Engineer: The target is a DUF86 domain-containing protein: MKDDLAYIEHIKEAISKILKYTQNLTREGFEENPMVQDAVIRNIEIIGEATKNISSEMTSSYEKIPWKEMAGMRDKLIHDYMGVEIDVVWKTIELDIPDLDKLLKDIET

The starting binder is a nanobody, numbered sequentially along its chain: DVQLVESGGGLVQPGGSLRLSCAASESISNLMILAWYRQGPGEQRELVAVIYGSGRAVYADSVKGRFTISRDNAKNMVYLLMSNLRPEDTAVYYCNRYSREPWGQGTQVTVSS

Predicted starting complex, target first:
Amino acid sequence: MKDDLAYIEHIKEAISKILKYTQNLTREGFEENPMVQDAVIRNIEIIGEATKNISSEMTSSYEKIPWKEMAGMRDKLIHDYMGVEIDVVWKTIELDIPDLDKLLKDIET
Amino acid sequence: DVQLVESGGGLVQPGGSLRLSCAASESISNLMILAWYRQGPGEQRELVAVIYGSGRAVYADSVKGRFTISRDNAKNMVYLLMSNLRPEDTAVYYCNRYSREPWGQGTQVTVSS
């Protein structure tokens, strides 16, 4: 329980960083910026790893949050033998990250 | 941006069934959350059902056991199968990610004898 809120705080921080790092980028600017790409991917990994440590009591209390999808966030970015798919990362930034930001506001940490 | 267009509404008698469809303008296979909402006459819009990337679904208490949400990633479609319909299910039904503006036009479901 106490550990759960610390993990959720880490998730919220990772989300905020992704939004901050990308707020002024176009898709093309993101594709041409490997340092921002690496920073975003690292924060997606943080979201996934922190989610894996959250207790079943917490996940049952907030069943509308996509916990399983969050835990697997990095895995969906890896499509083929070439590593990370940048188009999938961008769609994650554009669509999923804002949705998670909104959903997680209901959990006070 | 992903545009979501609702269809499949109509007039049905109590106890009847309908399947609503939601067509997406882009691939939905990576979207974490897709949902159906409804708004009855003079009411606020309410969440009806959610489907996650894993296929897990969550339902409002008022529709549990009667409605089934599903997704077909290959066709970029989300469905709401409504069974044993009641007059209180009368509403405009909307498909959306997680309450994101703008909303579509919706599709009207009217349950009346």
């Amino acid at each position: 329980m106490k550990d759960d809120l610390a993990y959720i705080e880490h998730i919220k921080e990772a989300i905020s960083k992704i939004l901050k790092y990308t707020q002024n980028l176009t898709r093309e600017g993101f594709e041409e910026n490997p340092m921002v790409q690496d920073a975003v991917i690292r924060n997606i990994e943080i979201i996934g790893e922190a989610t894996k440590n959250i207790s079943s009591e917490m996940t049952s209390s907030y069943e509308k949050i996509p916990w399983k999808e969050m835990a697997g966030m990095r895995d969906k970015l890896i499509h083929d033998y070439m590593g990370v798919e940048i188009d999938v990362v961008w769609k994650t930034i554009e669509l999923d990250i804002p949705d998670l930001d909104k959903l997680l506001k209901d959990i006070e940490t | 941006d992903v545009q979501l267009v609702e269809s499949g509404g109509g007039l049905v008698q109590p106890g009847g069934s309908l399947r609503l469809s939601c067509a997406a303008s882009e691939s939905i296979s990576n979207l974490m959350i897709l949902a159906w909402y409804r708004q009855g006459p003079g009411e606020q819009r309410e969440l009806v059902a959610v489907i996650y990337g894993s296929g897990r679904a969550v339902y409002a208490d008022s529709v549990k056991g009667r409605f089934t949400i599903s997704r077909d990633n290959a066709k970029n479609m989300v469905y709401l199968l409504m069974s044993n319909l009641r007059p209180e299910d009368t509403a405009v039904y909307y498909c959306n990610r997680y309450s994101r503006e703008p909303w579509g036009q919706g599709t009207q479901v009217t349950v009346s004898s």

How does it sit?

Analyst: It lies across a mostly helical surface and an adjoining loop. In CDR1, Met32 nestles among the target's Pro66, Glu69, Met73, Asp96 and Leu100, while Leu31 meets Leu95. CDR2 covers the target's Glu63 to Glu69. In CDR3, Arg97 and Arg100 form salt bridges with the target's Asp99. All structures and outcomes here are computed, with no affinity measurements behind them.

Engineer: Does S54T give the target a stronger partner than the starting design?

Analyst: No, a weaker one is predicted. Like the binder's serine, threonine hydrogen-bonds to the target's Glu69, but it loses touch with Lys68. Its branched side chain may fit this part of CDR2 less comfortably.

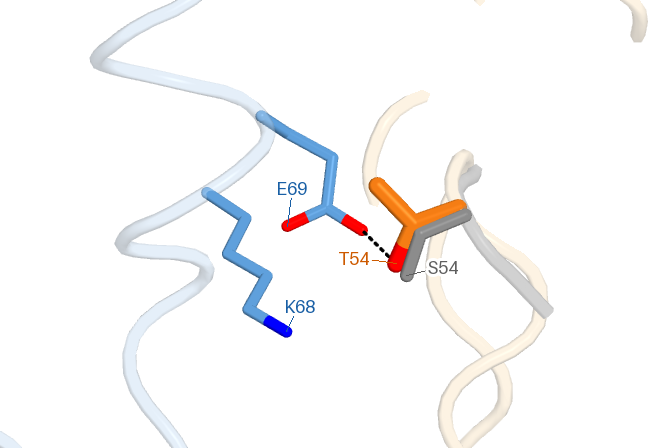
S54T beside the target's Lys68 and Glu69, with the old side chain gray, the new one orange and target residues blue. The close-ups each come from a single predicted structure, whose polar contacts are dashed; some don't hold up in repeat predictions, and the text doesn't count them.

Engineer: Assume R56E is introduced. Is binding predicted to drop?

Analyst: Yes, steeply, and the model cannot place the binder reliably. Its Arg56 donates hydrogen bonds to the backbone of the target's Glu63 and Ile65. A glutamate side chain cannot, and its charge may also repel Glu63.

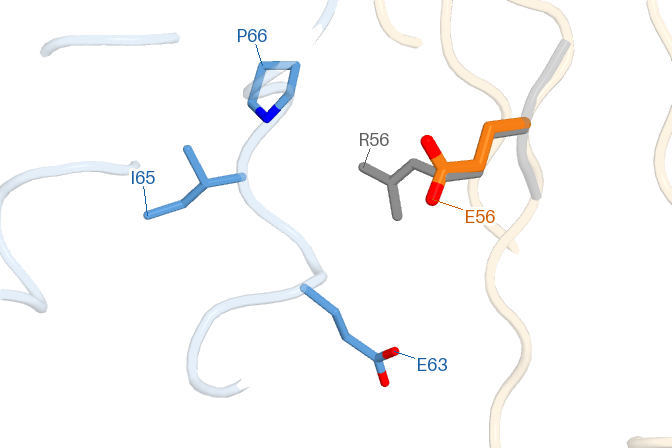
R56E laid onto the earlier pose, near the target's Glu63, Ile65 and Pro66.

Engineer: Does Y52F reduce the binder's affinity?

Analyst: No, predicted affinity increases, and this becomes the best design so far. The CDR2 tyrosine's hydrogen bond to the target's Lys64 backbone goes, but phenylalanine still rests against Lys64 and Pro66 and adds Ile65. Despite some lost contact at the binder's Ile33 and Ser54, the loop seems to suit a plain nonpolar ring.

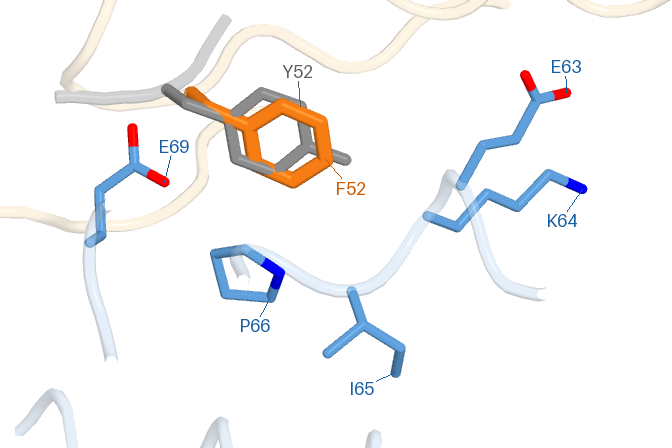
Y52F with the target's Lys64, Ile65 and Pro66.

Engineer: Could L31K/S54E boost binding?

Analyst: No, it is expected to reduce binding sharply, leaving no dependable pose. Lysine puts a charge where the binder's Leu31 meets the target's Leu95, and glutamate puts an acid beside the target's Glu69. Either could be responsible.

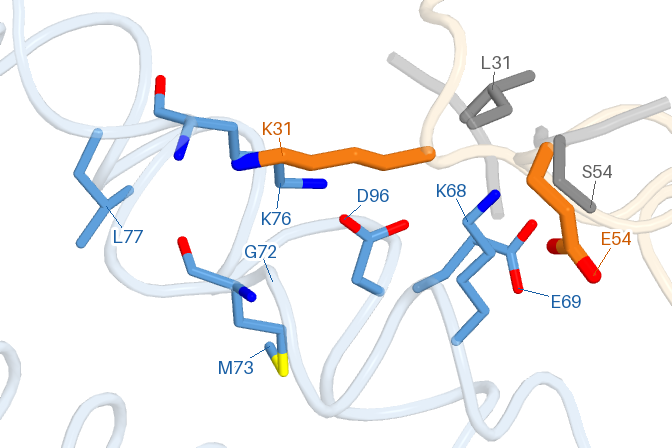
L31K/S54E laid onto the earlier pose, with target residues including Glu69, Met73 and Lys76.

Engineer: Judge R56E again, now with Phe52 in the binder. Does binding drop?

Analyst: Yes, the predicted drop is large. The binder adopts a different pose, with Glu56 forming a salt bridge to the target's Lys91, touching Leu95 and lying near the like-charged Glu94. That suggests arginine's bonds to the target loop help hold the original arrangement. Arg56 stays.

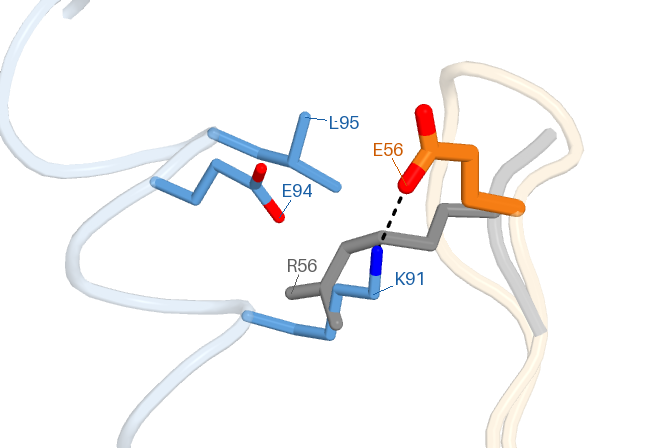
R56E with the old binder laid onto the new pose, near the target's Lys91, Glu94 and Leu95.

Engineer: Does S99G make a stronger partner than the best design so far?

Analyst: No, the prediction is about equivalent. This CDR3 residue bonds to the target's Lys102 through its backbone, which glycine does too, so the side chain seems to matter little. The binder keeps Ser99.

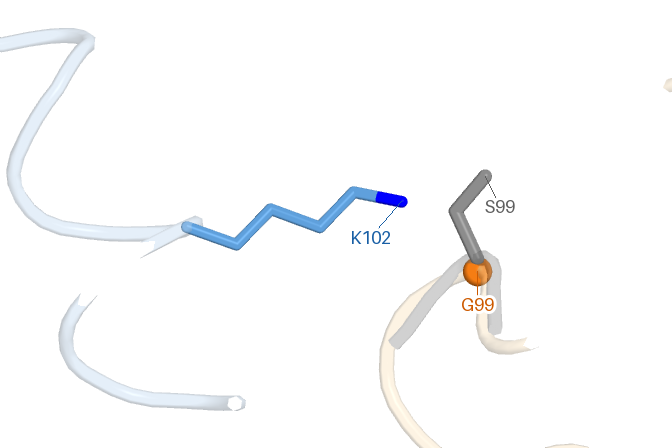
S99G beside the target's Lys102.

Engineer: Suppose we introduce F52D/R97L. Is binding predicted to fall?

Analyst: Yes, a long way, and the binder's placement becomes uncertain. Aspartate replaces the ring against the target's Lys64, Ile65 and Pro66, while leucine cannot make Arg97's salt bridge to the target's Asp99. Both losses look costly, but this round cannot separate them.

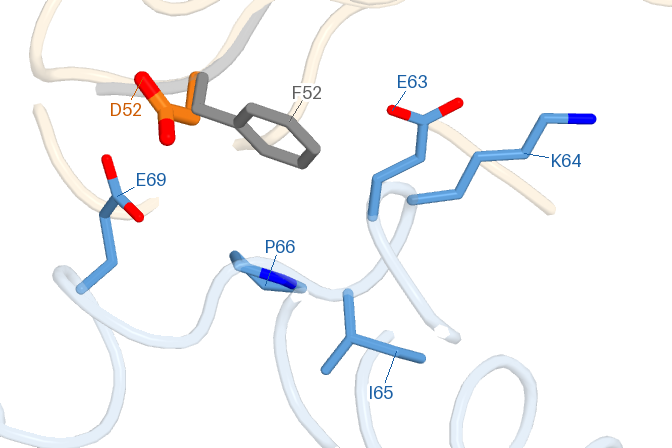
F52D laid onto the earlier pose, beside the target's Lys64, Ile65 and Pro66.

Engineer: Does G53S/S54G reduce affinity?

Analyst: No, computed affinity increases, so both CDR2 substitutions carry forward. Ser53 only grazes the target's Glu69, where glycine made a backbone hydrogen bond. Gly54 keeps its position's backbone bond to Glu69 without the side-chain one. Meanwhile, the binder's Met32 gains a backbone bond to the target's Asp96, and Ile33 regains Pro66. Moving the glycine may let the binder settle better, though this round credits only the pair.

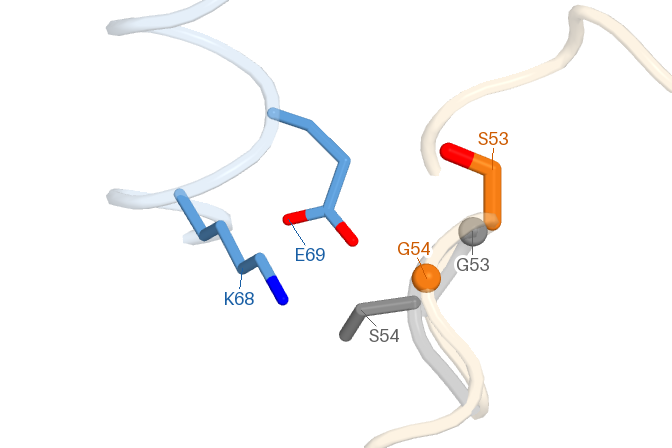
G53S/S54G beside the target's Lys68 and Glu69.

Engineer: Could F52L strengthen binding?

Analyst: No, it is predicted to weaken it greatly. Leucine touches the target's Pro66 but misses Lys64 and Ile65. The binder's Ile33 also loses Pro66, and Arg56 its bond to Ile65, although Ser53 gains one to Glu69. Being hydrophobic is apparently not enough, and the broad ring may support its neighbors too.

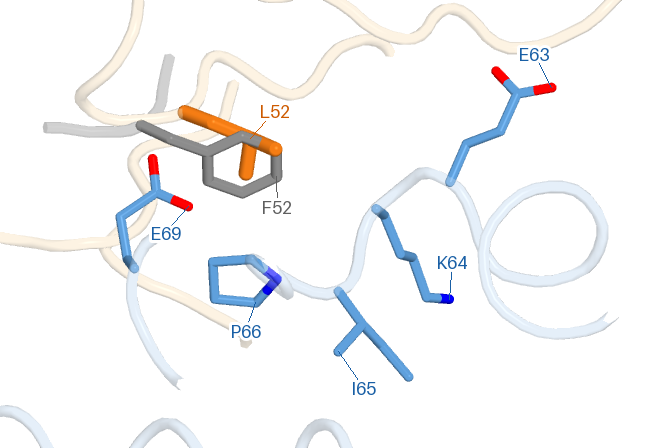
F52L with the target's Lys64, Ile65 and Pro66.

Engineer: Judge F52I/V58A. Does binding drop?

Analyst: Yes, heavily in the prediction, with no trustworthy pose. Both shrink the CDR2 surface facing the target's loop, where Val58 contacts Glu63 and Lys64. Given the leucine result, losing the ring could be enough, but alanine's share is unknown.

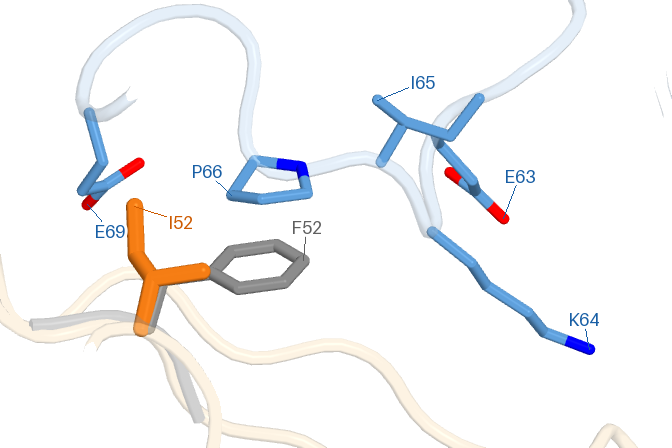
F52I laid onto the earlier pose, near the target's Lys64, Ile65 and Pro66.

Engineer: Does G54S give the target a stronger partner?

Analyst: No, a weaker one is predicted. Serine restores the side-chain hydrogen bond to the target's Glu69, and the binder's Tyr98 gains one to Asp106, so the contacts don't explain the decline. This does isolate position 54: next to Ser53, glycine is favored, perhaps for its backbone freedom.

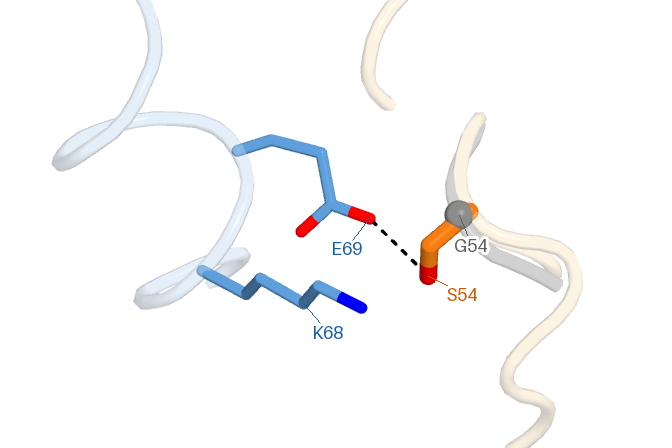
G54S beside the target's Lys68 and Glu69.

Engineer: Assume L31P is introduced. Is binding predicted to drop?

Analyst: Yes, severely, and no reliable arrangement emerges. Proline removes the leucine that reaches the target's Leu95 and restricts the backbone just before the binder's Met32. Lost hydrophobic contact or a distorted CDR1 could account for it.

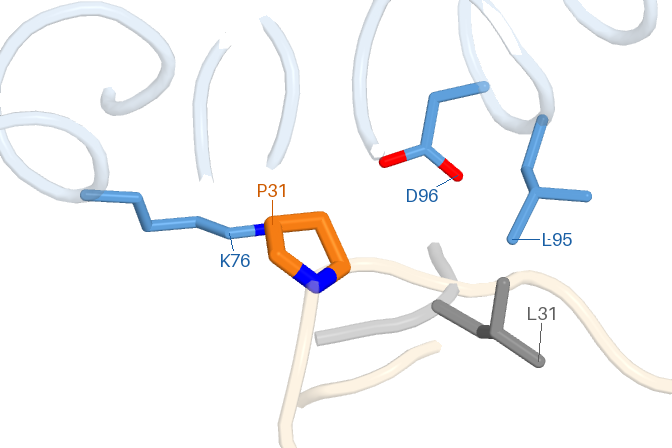
L31P laid onto the earlier pose, with the target's Lys76, Leu95 and Asp96.

Engineer: Does Y98F reduce affinity?

Analyst: Yes, modelled affinity decreases. The CDR3 ring still lies against the target's Lys102 and Leu103 but loses Asp99, and the binder's Asp1 loses a backbone bond to Glu94. A ring without its hydroxyl may suit these charged surroundings less well.

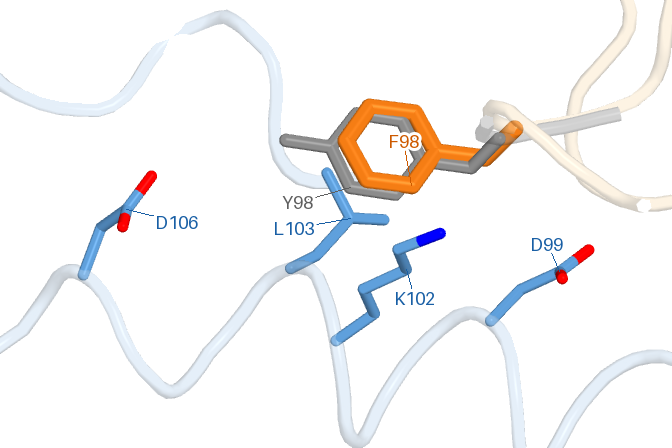
Y98F among the target's Asp99, Lys102, Leu103 and Asp106.

Engineer: Could Y98A boost binding?

Analyst: Yes, a boost is predicted, making this the best design so far. Alanine gives up the target's Lys102 but keeps both Asp99 and Leu103. The ring is evidently dispensable, and a methyl group may let CDR3 sit more easily against the helix. The contacts alone don't establish why.

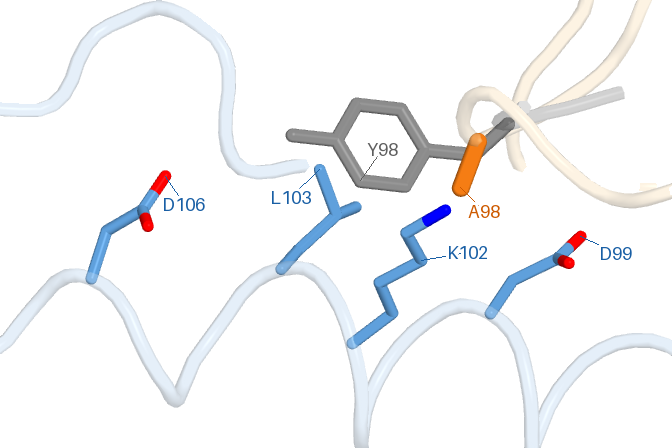
Y98A among the target's Asp99, Lys102, Leu103 and Asp106.

Engineer: Judge A98D. Does binding drop?

Analyst: Yes, it is predicted to. Aspartate keeps alanine's contacts and adds a backbone bond to the target's Lys102, while the binder's Arg100 gains a bond to Pro98. But the new acid sits close to the target's Asp99, and the binder's Asp1 loses its bond to Glu94. Repulsion plausibly outweighs the gains, so Ala98 stays.

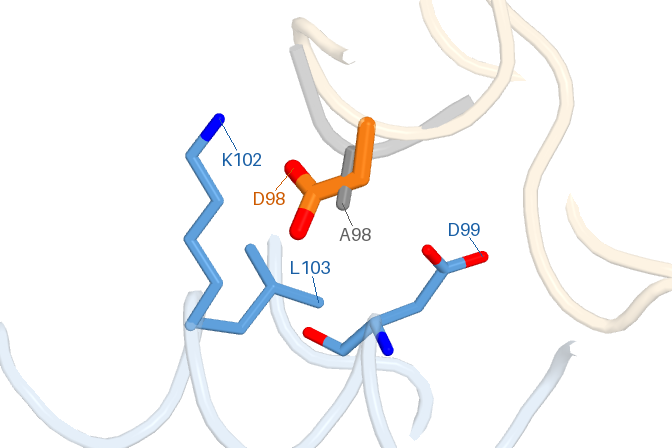
A98D with the target's Asp99, Lys102 and Leu103.

Engineer: Does N30I make a stronger partner than the best design so far?

Analyst: No, a far weaker one is predicted. The binder's Asn30 only brushes the target's Lys76 and Asp96, whereas isoleucine presses against Lys76 and Leu77 and makes a backbone bond to Asp96. CDR1 shifts as well: Ser29 bonds to Asp96, Leu31 leaves Leu95 for Glu69 and Met70, and Met32 loses Pro66 and Glu69. The new contacts seem to come at the expense of better ones.

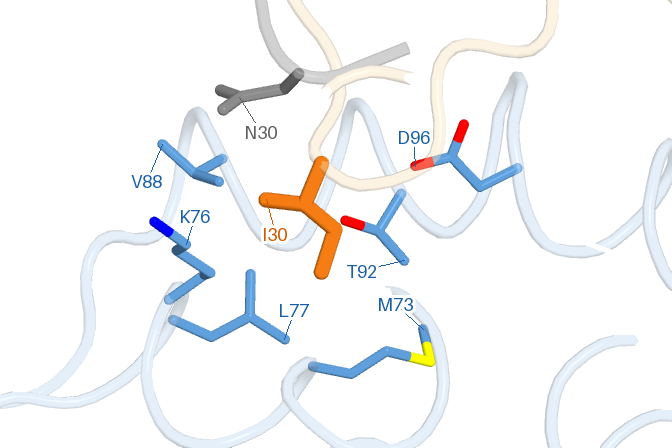
N30I with target residues including Lys76, Leu77 and Asp96.

Engineer: Suppose we introduce V58Y. Is binding predicted to fall?

Analyst: No, it is predicted to stay about level. Tyrosine touches the target's Glu63 and Lys64 just as valine does. This CDR2 position seems to have room for extra bulk without rewarding it, and Val58 is retained.

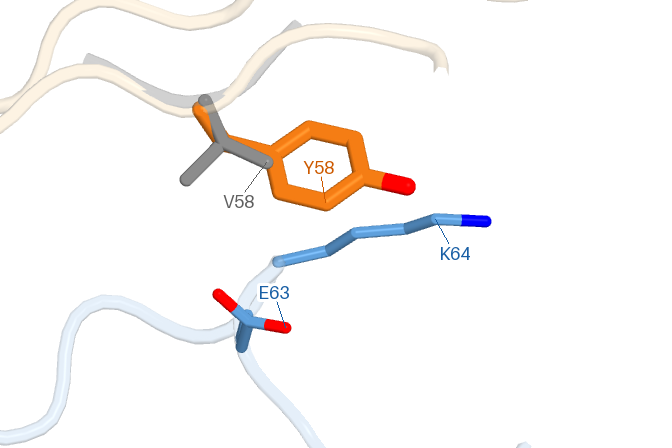
V58Y beside the target's Glu63 and Lys64.

Engineer: Does M32F/A98K reduce affinity?

Analyst: Yes, predicted affinity falls sharply, and the pose is uncertain. A rigid ring may not fit where the binder's flexible Met32 lies among the target's Pro66, Met73 and Leu100. Lysine also brings length and charge near the target's Lys102. Neither can be blamed individually.

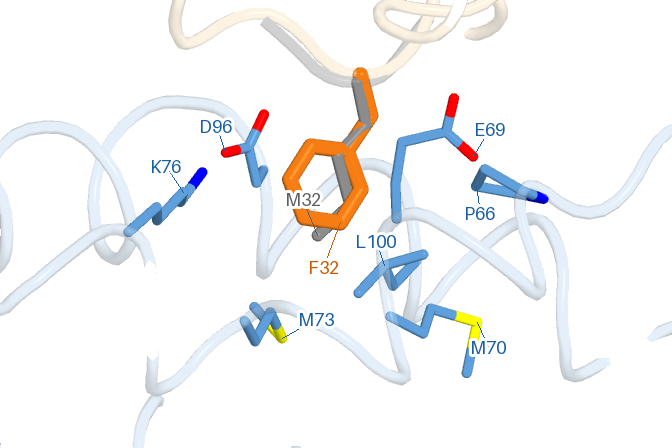
M32F among target residues including Pro66, Met73 and Leu100.

Engineer: Could M32R boost binding?

Analyst: No, it is expected to reduce binding drastically, with no convincing placement. The target's Glu69 and Asp96 might seem inviting to arginine, but the binder's methionine also contacts Pro66, Met73 and Leu100. A bulky charged group is probably a poor fit for that largely hydrophobic pocket.

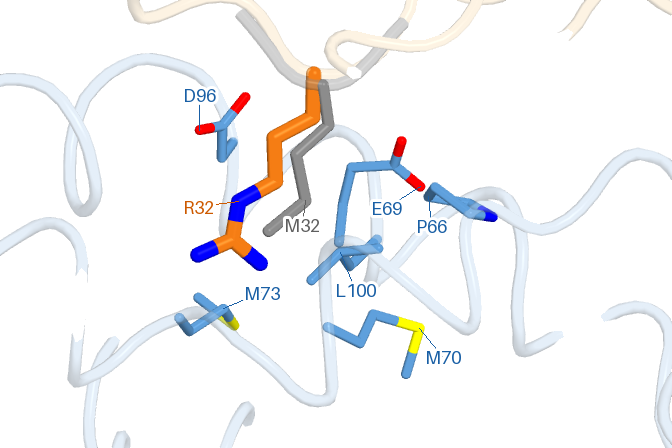
M32R laid onto the earlier pose, among the target's Pro66, Glu69, Met73, Asp96 and Leu100.

Engineer: Which design comes out best overall?

Analyst: The one carrying Y52F/G53S/S54G/Y98A. It is predicted to bind far better than the start, and its interface is modelled with confidence.

Its sequence is: DVQLVESGGGLVQPGGSLRLSCAASESISNLMILAWYRQGPGEQRELVAVIFSGGRAVYADSVKGRFTISRDNAKNMVYLLMSNLRPEDTAVYYCNRASREPWGQGTQVTVSS

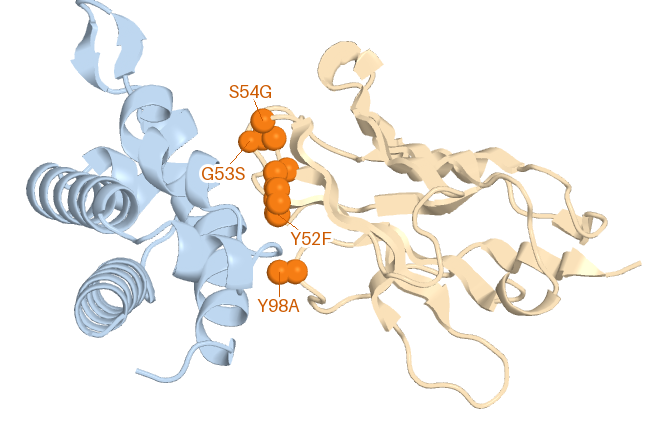
The final complex, with the target pale blue, the binder pale orange and side chains that differ from the start as orange spheres.

Engineer: So what does this target want from a binder?

Analyst: In CDR1, the predictions favor methionine at 32 for the pocket around the target's Pro66, Met73 and Leu100, and leucine at 31 against Leu95. In CDR2, they favor phenylalanine at 52 over the target's Lys64 to Pro66, arginine at 56 to bond to that loop's backbone, and Ser53 with Gly54 beside Glu69. In CDR3, they favor a small, neutral alanine at 98. It sits near Arg97 and Arg100, which pair with the target's Asp99, though neither arginine is tested alone. Binder positions 58 and 99 tolerate the substitutions tried.

The predictions argue against acids at binder positions 56 and 98, arginine at 32, proline at 31, isoleucine at 30 and giving up the ring at 52. They also show that an extra hydrogen bond need not help, and that keeping CDR1 and CDR2 well seated seems to matter more.